**Redesigning a nanobody against a predicted acetyltransferase from Bacillota**

The site poses a mixed chemical problem. An exposed stretch of target backbone offers hydrogen bonds, greasy and aromatic side chains lie beside it, and polar and positively charged residues surround them. A binder must bury the greasy parts without leaving the polar ones unsatisfied. The target is a predicted acetyltransferase from Bacillota, possibly one domain of a larger protein, and the binder is a nanobody. Structures and outcomes alike are computed: each verdict reflects a predicted interface score, not a measured affinity.

Target sequence: MTEMSLVLPTIQHENFANDFKKEFFENGESVINGSALFDQMEYRAWLENTKKNSSPATVQPNWVVATTFFAVRKSDEKLIGMIDIRHSLDNQLLAEYGGHIGYSILPSERRKGYATQMLKLGLDYAKTLNLKKVMLGCKSNNIASQKTIVKCGGKLTEQKTYVDNTPVNIYWIEL

Starting nanobody sequence: QVQLQESGGGLVQAGGSLRLSCAASGNSISNYPMGWYRQAPGKEREFVAAIDPFGNTGYADSVKGRFTISRDNAKNTVYLQMNSLKPEDTAVYYCASIGSSYWGQGTQVTVSS

Predicted complex (target, then binder):
Amino acid sequence: MTEMSLVLPTIQHENFANDFKKEFFENGESVINGSALFDQMEYRAWLENTKKNSSPATVQPNWVVATTFFAVRKSDEKLIGMIDIRHSLDNQLLAEYGGHIGYSILPSERRKGYATQMLKLGLDYAKTLNLKKVMLGCKSNNIASQKTIVKCGGKLTEQKTYVDNTPVNIYWIEL
Amino acid sequence: QVQLQESGGGLVQAGGSLRLSCAASGNSISNYPMGWYRQAPGKEREFVAAIDPFGNTGYADSVKGRFTISRDNAKNTVYLQMNSLKPEDTAVYYCASIGSSYWGQGTQVTVSS
Repeated sequence: MTEMSLVLPTIQHENFANDFKKEFFENGESVINGSALFDQMEYRAWLENTKKNSSPATVQPNWVVATTFFAVRKSDEKLIGMIDIRHSLDNQLLAEYGGHIGYSILPSERRKGYATQMLKLGLDYAKTLNLKKVMLGCKSNNIASQKTIVKCGGKLTEQKTYVDNTPVNIYWIEL
Repeated sequence: QVQLQESGGGLVQAGGSLRLSCAASGNSISNYPMGWYRQAPGKEREFVAAIDPFGNTGYADSVKGRFTISRDNAKNTVYLQMNSLKPEDTAVYYCASIGSSYWGQGTQVTVSS
């Protein structure tokens, strides 16, 4: 299995990131989970926004500090996924649904074990934030994500309904 | 490709201090979260301290208040200041990038009682 790494976004990633986003949209996916709103913003504005939200000194009001990573395949440096690590749940939507960690895998690279590898790397980062446990939510019909979360130590603690009536599972992982 | 080399380990009496350095070469570490891990004989490697490019830091409970991680991007180096050392701190200390799997070869720290 090809090794992945988590890297912080840079201006040099712009073309790769735009191609990544384009594949989601062309696959009919308008939401990129774990992208910290990259699905709604131009890259350079998004990059500035993510830098501001990565530090307590500059985080926007009513946001929690979060670190957004690109997951790249080391063999060819392809951008395979995104993962967002929120440092707290001091936001109601995160506390109820979004959790500490959101992520996505490029549609063409799914079901190859990358999600599990990426989530394990994200958990290693979360441990460095002194988090003792992390919350993840996923849609109840997203069996692949549920299996990934359970494989990484997730325990189902709640099933609830999102505001659009979508069933959601809530998992906790002890760190 | 990043190569990491630790230095500054050695023998110290309990209550003493050491400063570890982790020099990076081959590429800049300025955009990587960096950390220190340690492994005592017969034990699993454990997290010690981390610092990211935005200045966020984290520490294991066992070292909080005694150890300080810092970075100097101009020198491409990460530091671990270790104060009030205890025999339980005896281990090989490794520098690593968090999430990217670059590891140093380690430096021995031995704290005598």

Residues are numbered sequentially along each chain, not by an antibody scheme. In the starting model, binder Gly99 pairs backbone to backbone with target Leu6, while Ile98 packs on target Tyr125 and Thr128. Binder Pro33 covers target Phe69 and Tyr125, and Phe54 lies over target Leu8, Lys51 and Ser54. Each step below applies its replacements to the working design, which changes only when a step is predicted to improve on it.

1. The first step combined F54Q + S100P. Binder Phe54, in CDR2, packed on target Leu8, Lys51 and Ser54. Ser100, in CDR3, used its side chain to hydrogen-bond the backbone of target Leu6 and its own backbone to bond Lys74. Predicted affinity decreased plainly, and the working design stayed as it was. The modelled pose shifted: Gln54 kept only slight contact with Leu8, Ser54 and Thr67, and Pro100 made a backbone hydrogen bond to Thr2 instead. A likely reason is that glutamine, being polar and not aromatic, covers Leu8 less well, though the pair cannot be separated.

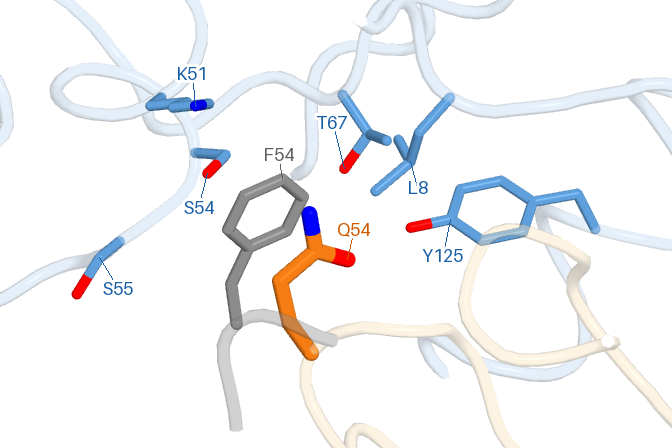
Close-up of F54Q, with the old side chain in gray, the new one in orange and target residues, including Leu8, Lys51 and Ser54, in blue. The close-ups each come from a single predicted structure, whose polar contacts are dashed; the text goes by what most predictions agree on, which may be fewer bonds.

2. Next came P53I + I98F. Binder Pro53, in CDR2, packed on target Leu8, and Ile98, in CDR3, packed on target Tyr125 and Thr128. The modelled interface deteriorated badly, so neither replacement was kept. The complex could no longer be placed with confidence, which leaves no new contacts to interpret. Both incoming side chains are larger than the ones they replaced, so crowding is a possible cause.

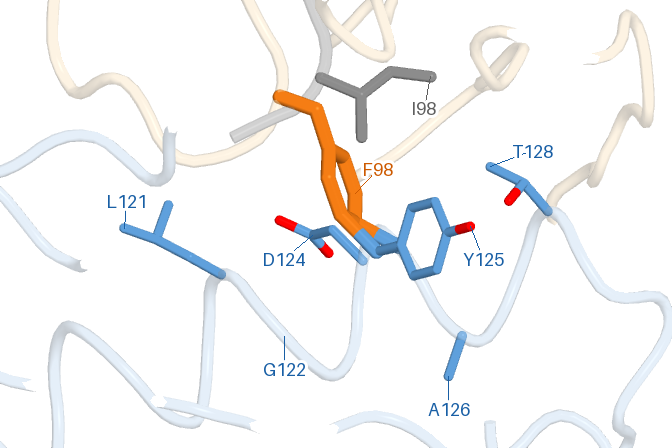
Close-up of I98F beside target Leu121, Tyr125 and Thr128.

3. This step tested Y59N + G99R. Binder Tyr59, at the end of CDR2, reached target Asn130 through a backbone hydrogen bond, and Gly99 formed the backbone pairing with target Leu6. Together the replacements are expected to hurt binding severely, and the working design was unchanged. No reliable pose emerged. Arginine puts a long, charged side chain where glycine had none, which may be hard to fit beside the target strand.

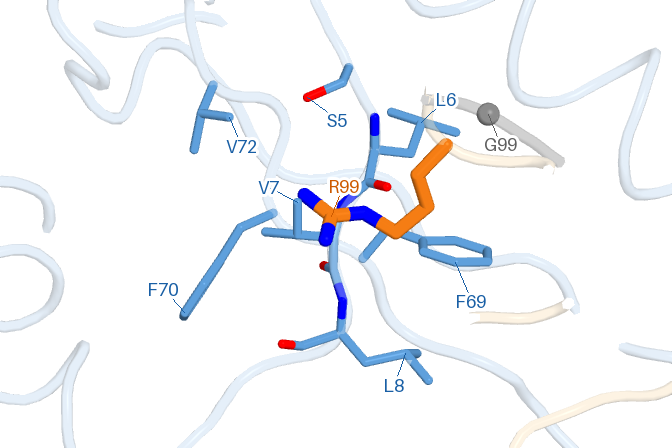
Close-up of G99R, laid onto the earlier design's pose, near target Leu6, Val7 and Phe69.

4. The replacements here were G58Y + S100A. Binder Gly58, in CDR2, made only slight contact with target Thr128 and Asn130, while Ser100 held the backbone of Leu6 with its side chain and Lys74 with its backbone. Predicted affinity fell sharply, and the working design stood. The model gave no trustworthy arrangement for the new residues. Alanine lacks the hydroxyl that serine used to reach Leu6, a plausible contributor, but tyrosine at 58 arrived in the same step.

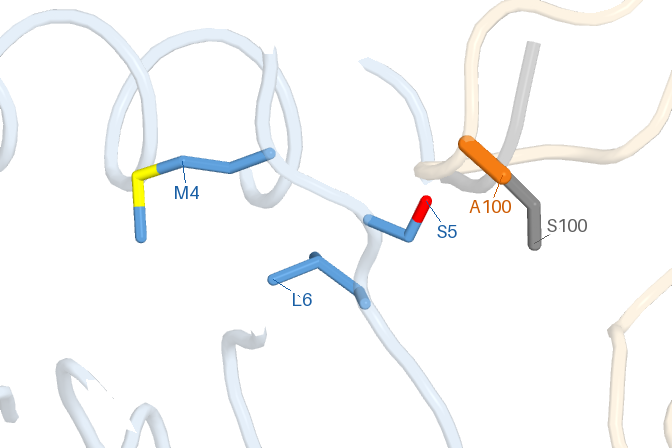
Close-up of S100A near target Met4, Ser5 and Leu6.

5. P33S + I98F followed. Binder Pro33, in CDR1, packed on target Phe69 and Tyr125, and Ile98 packed on Tyr125 and Thr128. The modelled interface again deteriorated greatly, and the working design was retained. Once more, the binding pose was too uncertain to read. Serine is small and polar, so it probably suits the greasy surface of Phe69 poorly. Phe98 has now accompanied two large losses with different partners, which makes it suspect without proving its guilt.

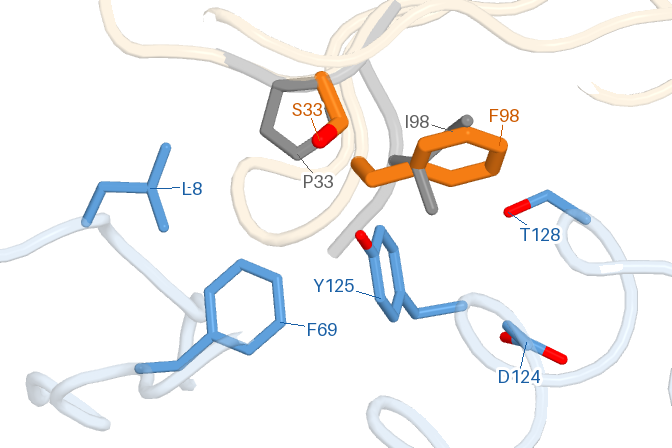
Close-up of P33S and I98F, laid onto the earlier design's pose, near target Phe69, Tyr125 and Thr128.

6. The sixth step made D52I + F54Y. Binder Asp52, in CDR2, hydrogen-bonded target Tyr125, and Phe54 packed on Leu8, Lys51 and Ser54. Predicted affinity decreased plainly, so the working design kept Asp52 and Phe54. Ile52 packed on Tyr125 instead of bonding it, and Tyr54 covered the same three residues as before. Binder Asn31 gained a backbone pairing with Leu8 and packing on Thr10, while the salt bridge from binder Asp61 to target Lys132 disappeared. With gains and losses so mixed, the contacts do not clearly explain the decline.

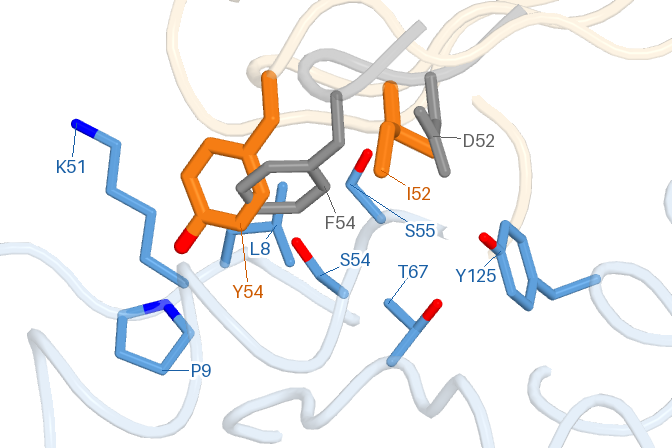
Close-up of D52I and F54Y near target Leu8, Lys51, Ser54 and Tyr125.

7. P33I + Y59V was tried next. Binder Pro33 covered target Phe69 and Tyr125, and Tyr59 contributed its backbone hydrogen bond to Asn130. The pair is expected to hurt strongly, leaving the working design in place. Again no confident placement was available. Isoleucine and valine are both hydrophobic, so a loss of greasy character at position 33 cannot be the explanation, and the contacts offer no other.

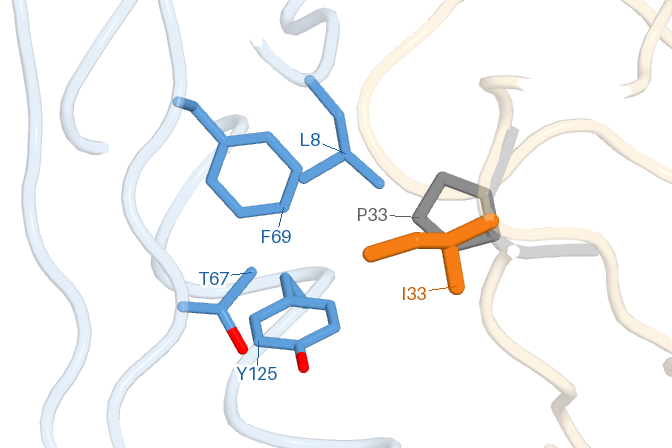
Close-up of P33I near target Leu8, Phe69 and Tyr125.

8. This step joined G58N + G99F. Binder Gly58 had slight contact with target Thr128 and Asn130, and Gly99 paired with the backbone of Leu6. Predicted affinity dropped by a large margin, and the working design did not change. The predicted complex lost its definition, so what Asn58 and Phe99 touched is unknown. Phenylalanine's bulk at a site occupied by glycine is a reasonable suspicion, though not an isolated cause.

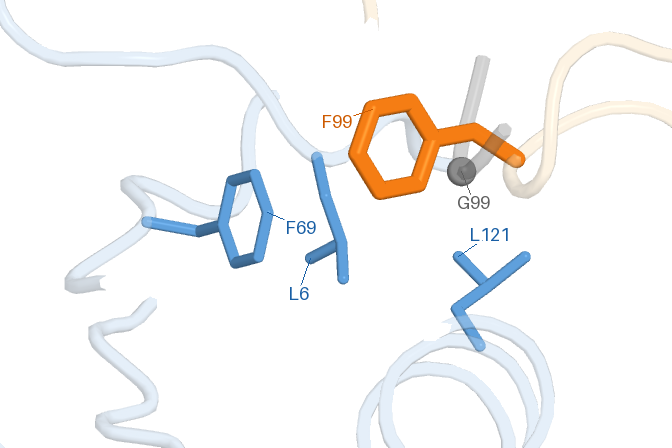
Close-up of G99F near target Leu6, Phe69 and Leu121.

9. G58S + S100R came next. Binder Gly58 sat lightly against Thr128 and Asn130, while Ser100 bonded the backbone of Leu6 through its side chain and Lys74 through its backbone. The modelled interface became far worse, and the working design was kept. No dependable contacts could be assigned. Arginine carries a positive charge, as does neighbouring target Lys74, so repulsion may have contributed.

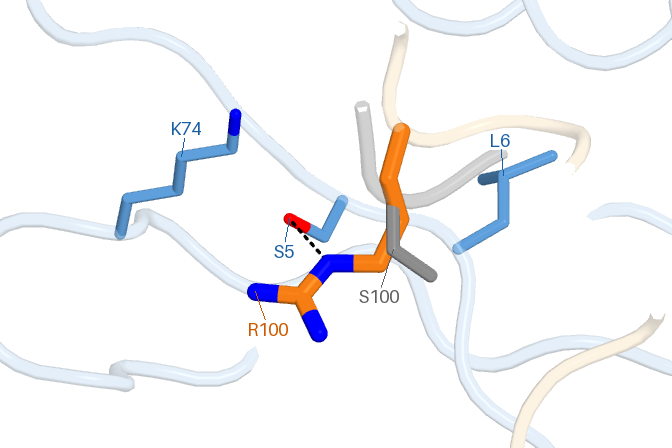
Close-up of S100R near target Ser5, Leu6 and Lys74.

10. The replacements in this step were G58N + Y59L. Binder Gly58 barely met target Thr128 and Asn130, and Tyr59 held Asn130 through its backbone. Predicted affinity increased plainly, and both replacements entered the working design. The Asn58 side chain hydrogen-bonded the backbone of Thr128 and also bonded Asn130, while Leu59 preserved the backbone bond to Asn130. Elsewhere, Asn31 paired with the backbone of Leu8, Pro33 touched Leu8 and Asn56 bonded Ser55. The Asp52 bond to Tyr125 and the Asp61 salt bridge were lost, so neither looks indispensable. A polar side chain at 58, where glycine offered none, likely helped, but Leu59 came with it.

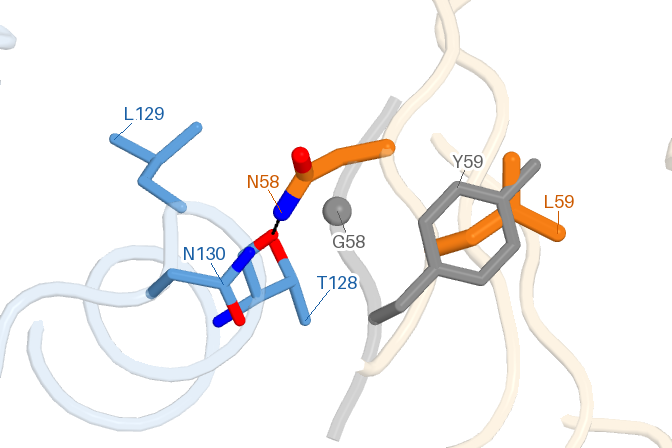
Close-up of G58N and Y59L near target Thr128, Leu129 and Asn130.

11. P53A + S101D was then built on that design. Binder Pro53 packed on target Leu8, and Ser101, in CDR3, lightly touched Lys74 and Leu121. The modelled interface improved plainly, and Ala53 and Asp101 were carried forward. Ala53 still packed on Leu8, and Asp101 packed on Thr2. Tyr32 gained contact with Ser5, Ser100 gained a backbone bond to Thr2, and Asn56 exchanged its bond to Ser55 for one to Ser54. A negative charge near Lys74 may be favourable, although no salt bridge was modelled.

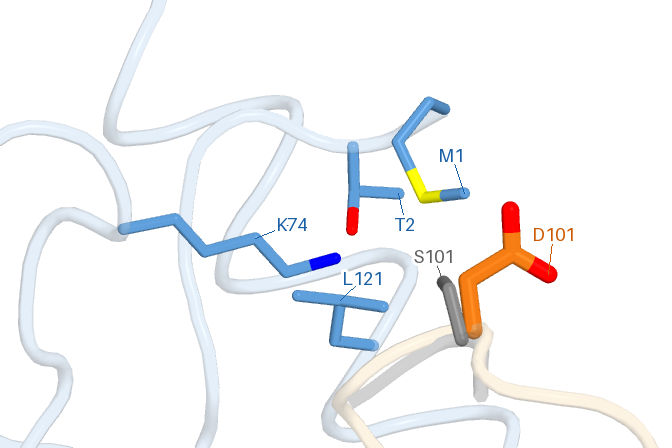
Close-up of S101D near target Thr2, Lys74 and Leu121.

12. The next step paired N58S + D101W. Binder Asn58 used its side chain to bond the backbone of target Thr128, and Asp101 packed on Thr2. Predicted affinity decreased greatly, so the working design retained both residues. The new pose was not well enough defined to show contacts. Tryptophan replaces a small, charged side chain with a large aromatic one, a change that may not suit this edge of the site.

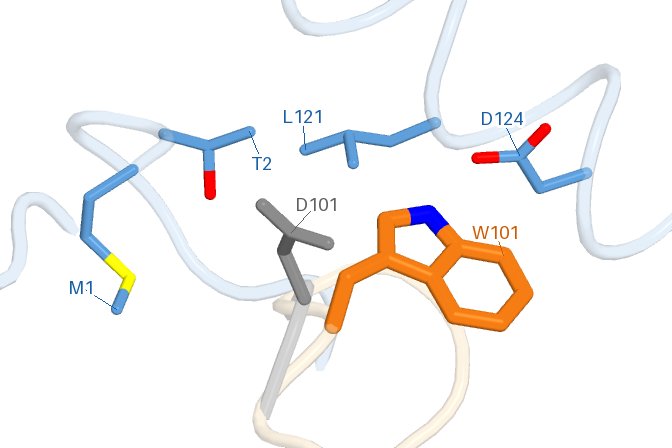
Close-up of D101W, laid onto the earlier design's pose, near target Thr2, Leu121 and Asp124.

13. P33A + D101F followed. Binder Pro33 packed on target Phe69 and Tyr125, and Asp101 on Thr2. A large loss was predicted, and the working design remained. This time the pose was readable: Ala33 still met Phe69 and Tyr125, but Phe101 packed on Leu121 rather than Thr2, and Ser100 lost its hydrogen bond to Ser5. Losing the negative charge at 101 may matter, since the greasy contact gained there brought no predicted benefit.

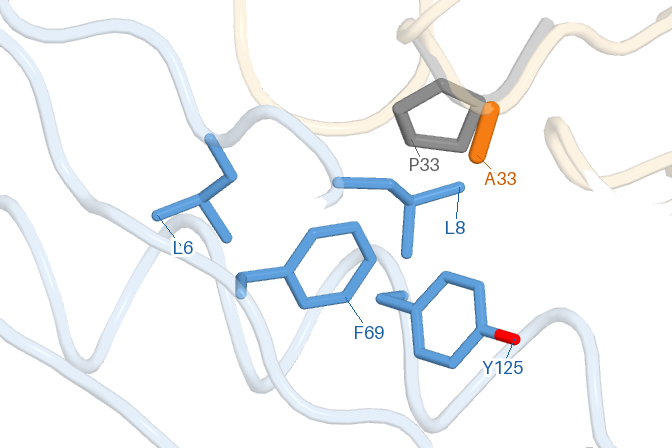
Close-up of P33A near target Leu8, Phe69 and Tyr125.

14. N58G + D101S restored the starting residues at two positions. Binder Asn58 bonded the backbone of target Thr128, and Asp101 packed on Thr2. The modelled interface deteriorated sharply, and the working design kept Asn58 and Asp101. Its new contacts could not be resolved. Glycine has no side chain with which to replace the bond to Thr128, a likely part of the loss, though the serine change cannot be excluded.

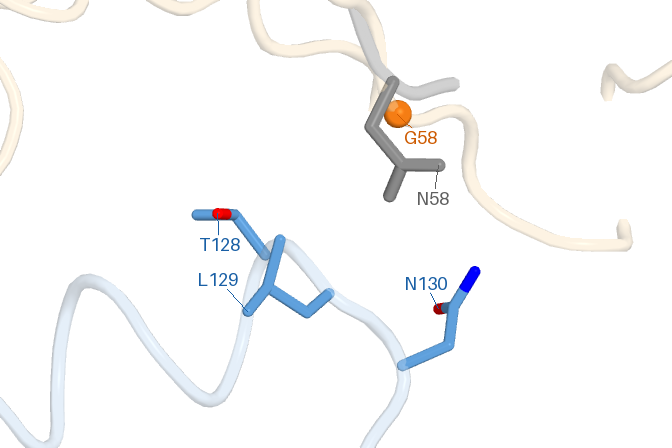
Close-up of N58G near target Thr128, Leu129 and Asn130.

15. The step after that was N56H + S100L. Binder Asn56, in CDR2, bonded both the backbone of target Ser54 and Ser54 itself, and packed on Ser55. Ser100 made backbone bonds to Thr2 and Lys74, and also bonded and packed on Ser5. The replacements are expected to hurt badly, so neither was adopted. No credible set of contacts replaced the old ones. Leucine's side chain cannot form hydrogen bonds, which probably makes it a poor match for these polar neighbours.

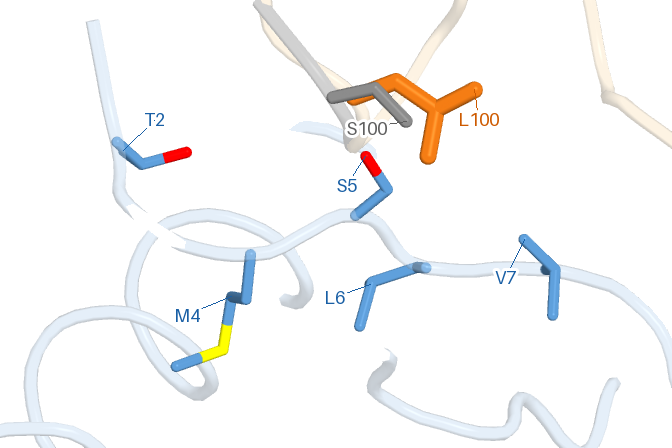
Close-up of S100L near target Thr2, Ser5 and Leu6.

16. Y32L + P33V changed two neighbours in CDR1. Binder Tyr32 packed on target Ser5 and Val7, and Pro33 on Phe69 and Tyr125. Predicted affinity increased plainly, and both replacements joined the working design. Leu32 kept Val7 but gave up Ser5, Val33 held Phe69 and Tyr125, and Ala50 lost its packing on Thr128. Since the listed contacts did not grow, they do not explain the gain; hydrophobic side chains at least suit Val7 and Phe69.

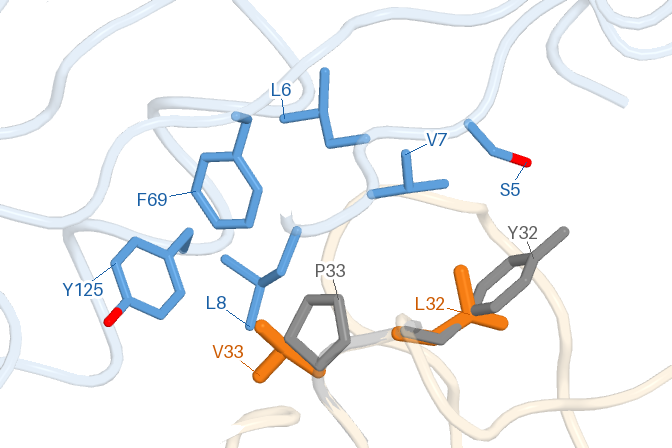
Close-up of Y32L and P33V near target Val7, Phe69 and Tyr125.

17. Finally, L32V + G99Q was tested. Binder Leu32 packed on target Val7, and Gly99 paired with the backbone of Leu6. The modelled interface became much worse, and the working design stayed put. Val32 still met Val7. Gln99 kept the backbone pairing, packed on Leu6 and Tyr125, and bonded the backbone of Leu121 with its side chain. Yet Ile98 lost Tyr125 and Thr128, and Ser100 lost its backbone bond to Thr2. The larger side chain at 99 may have displaced its neighbours, so its own new contacts came at a cost.

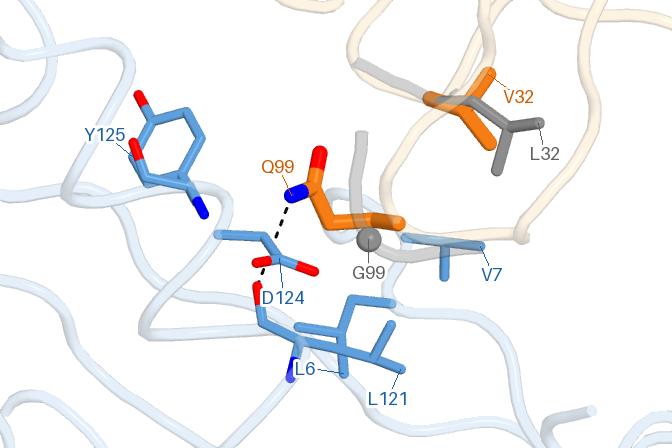
Close-up of L32V and G99Q near target Leu6, Val7, Leu121 and Tyr125.

The best design overall is the one reached at step 16. It carries Y32L + P33V + P53A + G58N + Y59L + S101D, and its predicted interface is far better than the starting one.

Final nanobody sequence: QVQLQESGGGLVQAGGSLRLSCAASGNSISNLVMGWYRQAPGKEREFVAAIDAFGNTNLADSVKGRFTISRDNAKNTVYLQMNSLKPEDTAVYYCASIGSDYWGQGTQVTVSS

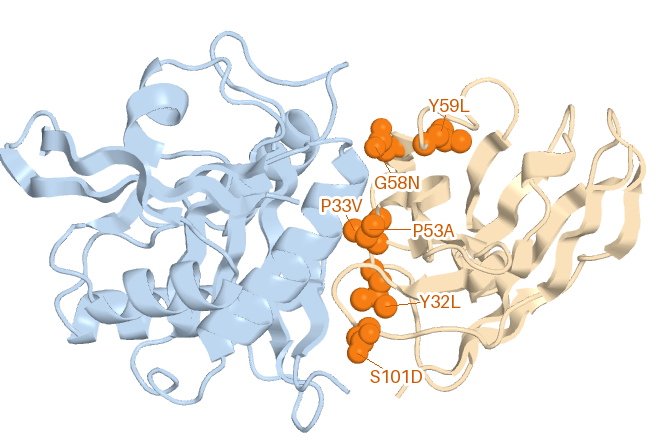
The whole final complex, with the target in pale blue, the binder in pale orange and the side chains that differ from the start shown as orange spheres.

The predictions favor a binder that keeps its CDR3 backbone close to the target's Leu6 strand. Position 99 should stay glycine: arginine, phenylalanine and glutamine all accompanied large losses. Ile98 suits Tyr125 and Thr128, and phenylalanine there is best avoided. Ser100 should remain a small side chain with a hydroxyl, since proline, alanine, arginine and leucine all came with declines. Asp101 is favored over tryptophan, phenylalanine or serine.

In CDR2, Phe54 covers Leu8, Lys51 and Ser54, and neither glutamine nor tyrosine came with an improvement. A small alanine serves at 53, and Asn56 is worth keeping for its bonds to Ser54. Asn58 offers polar contact with Thr128, but it appeared in a large loss beside G99F as well as in a gain beside Y59L, so its partners matter. In CDR1, leucine at 32 and valine at 33 fit the greasy surface of Val7, Phe69 and Tyr125. Hydrophobicity alone is not enough at 33, because isoleucine and alanine both appeared in large losses.

These lessons carry doubt, because every step changed two residues and no replacement was tested alone. What the predictions favor avoiding is bulk at 99, loss of the hydroxyl at 100, and new contacts bought by disturbing Ile98.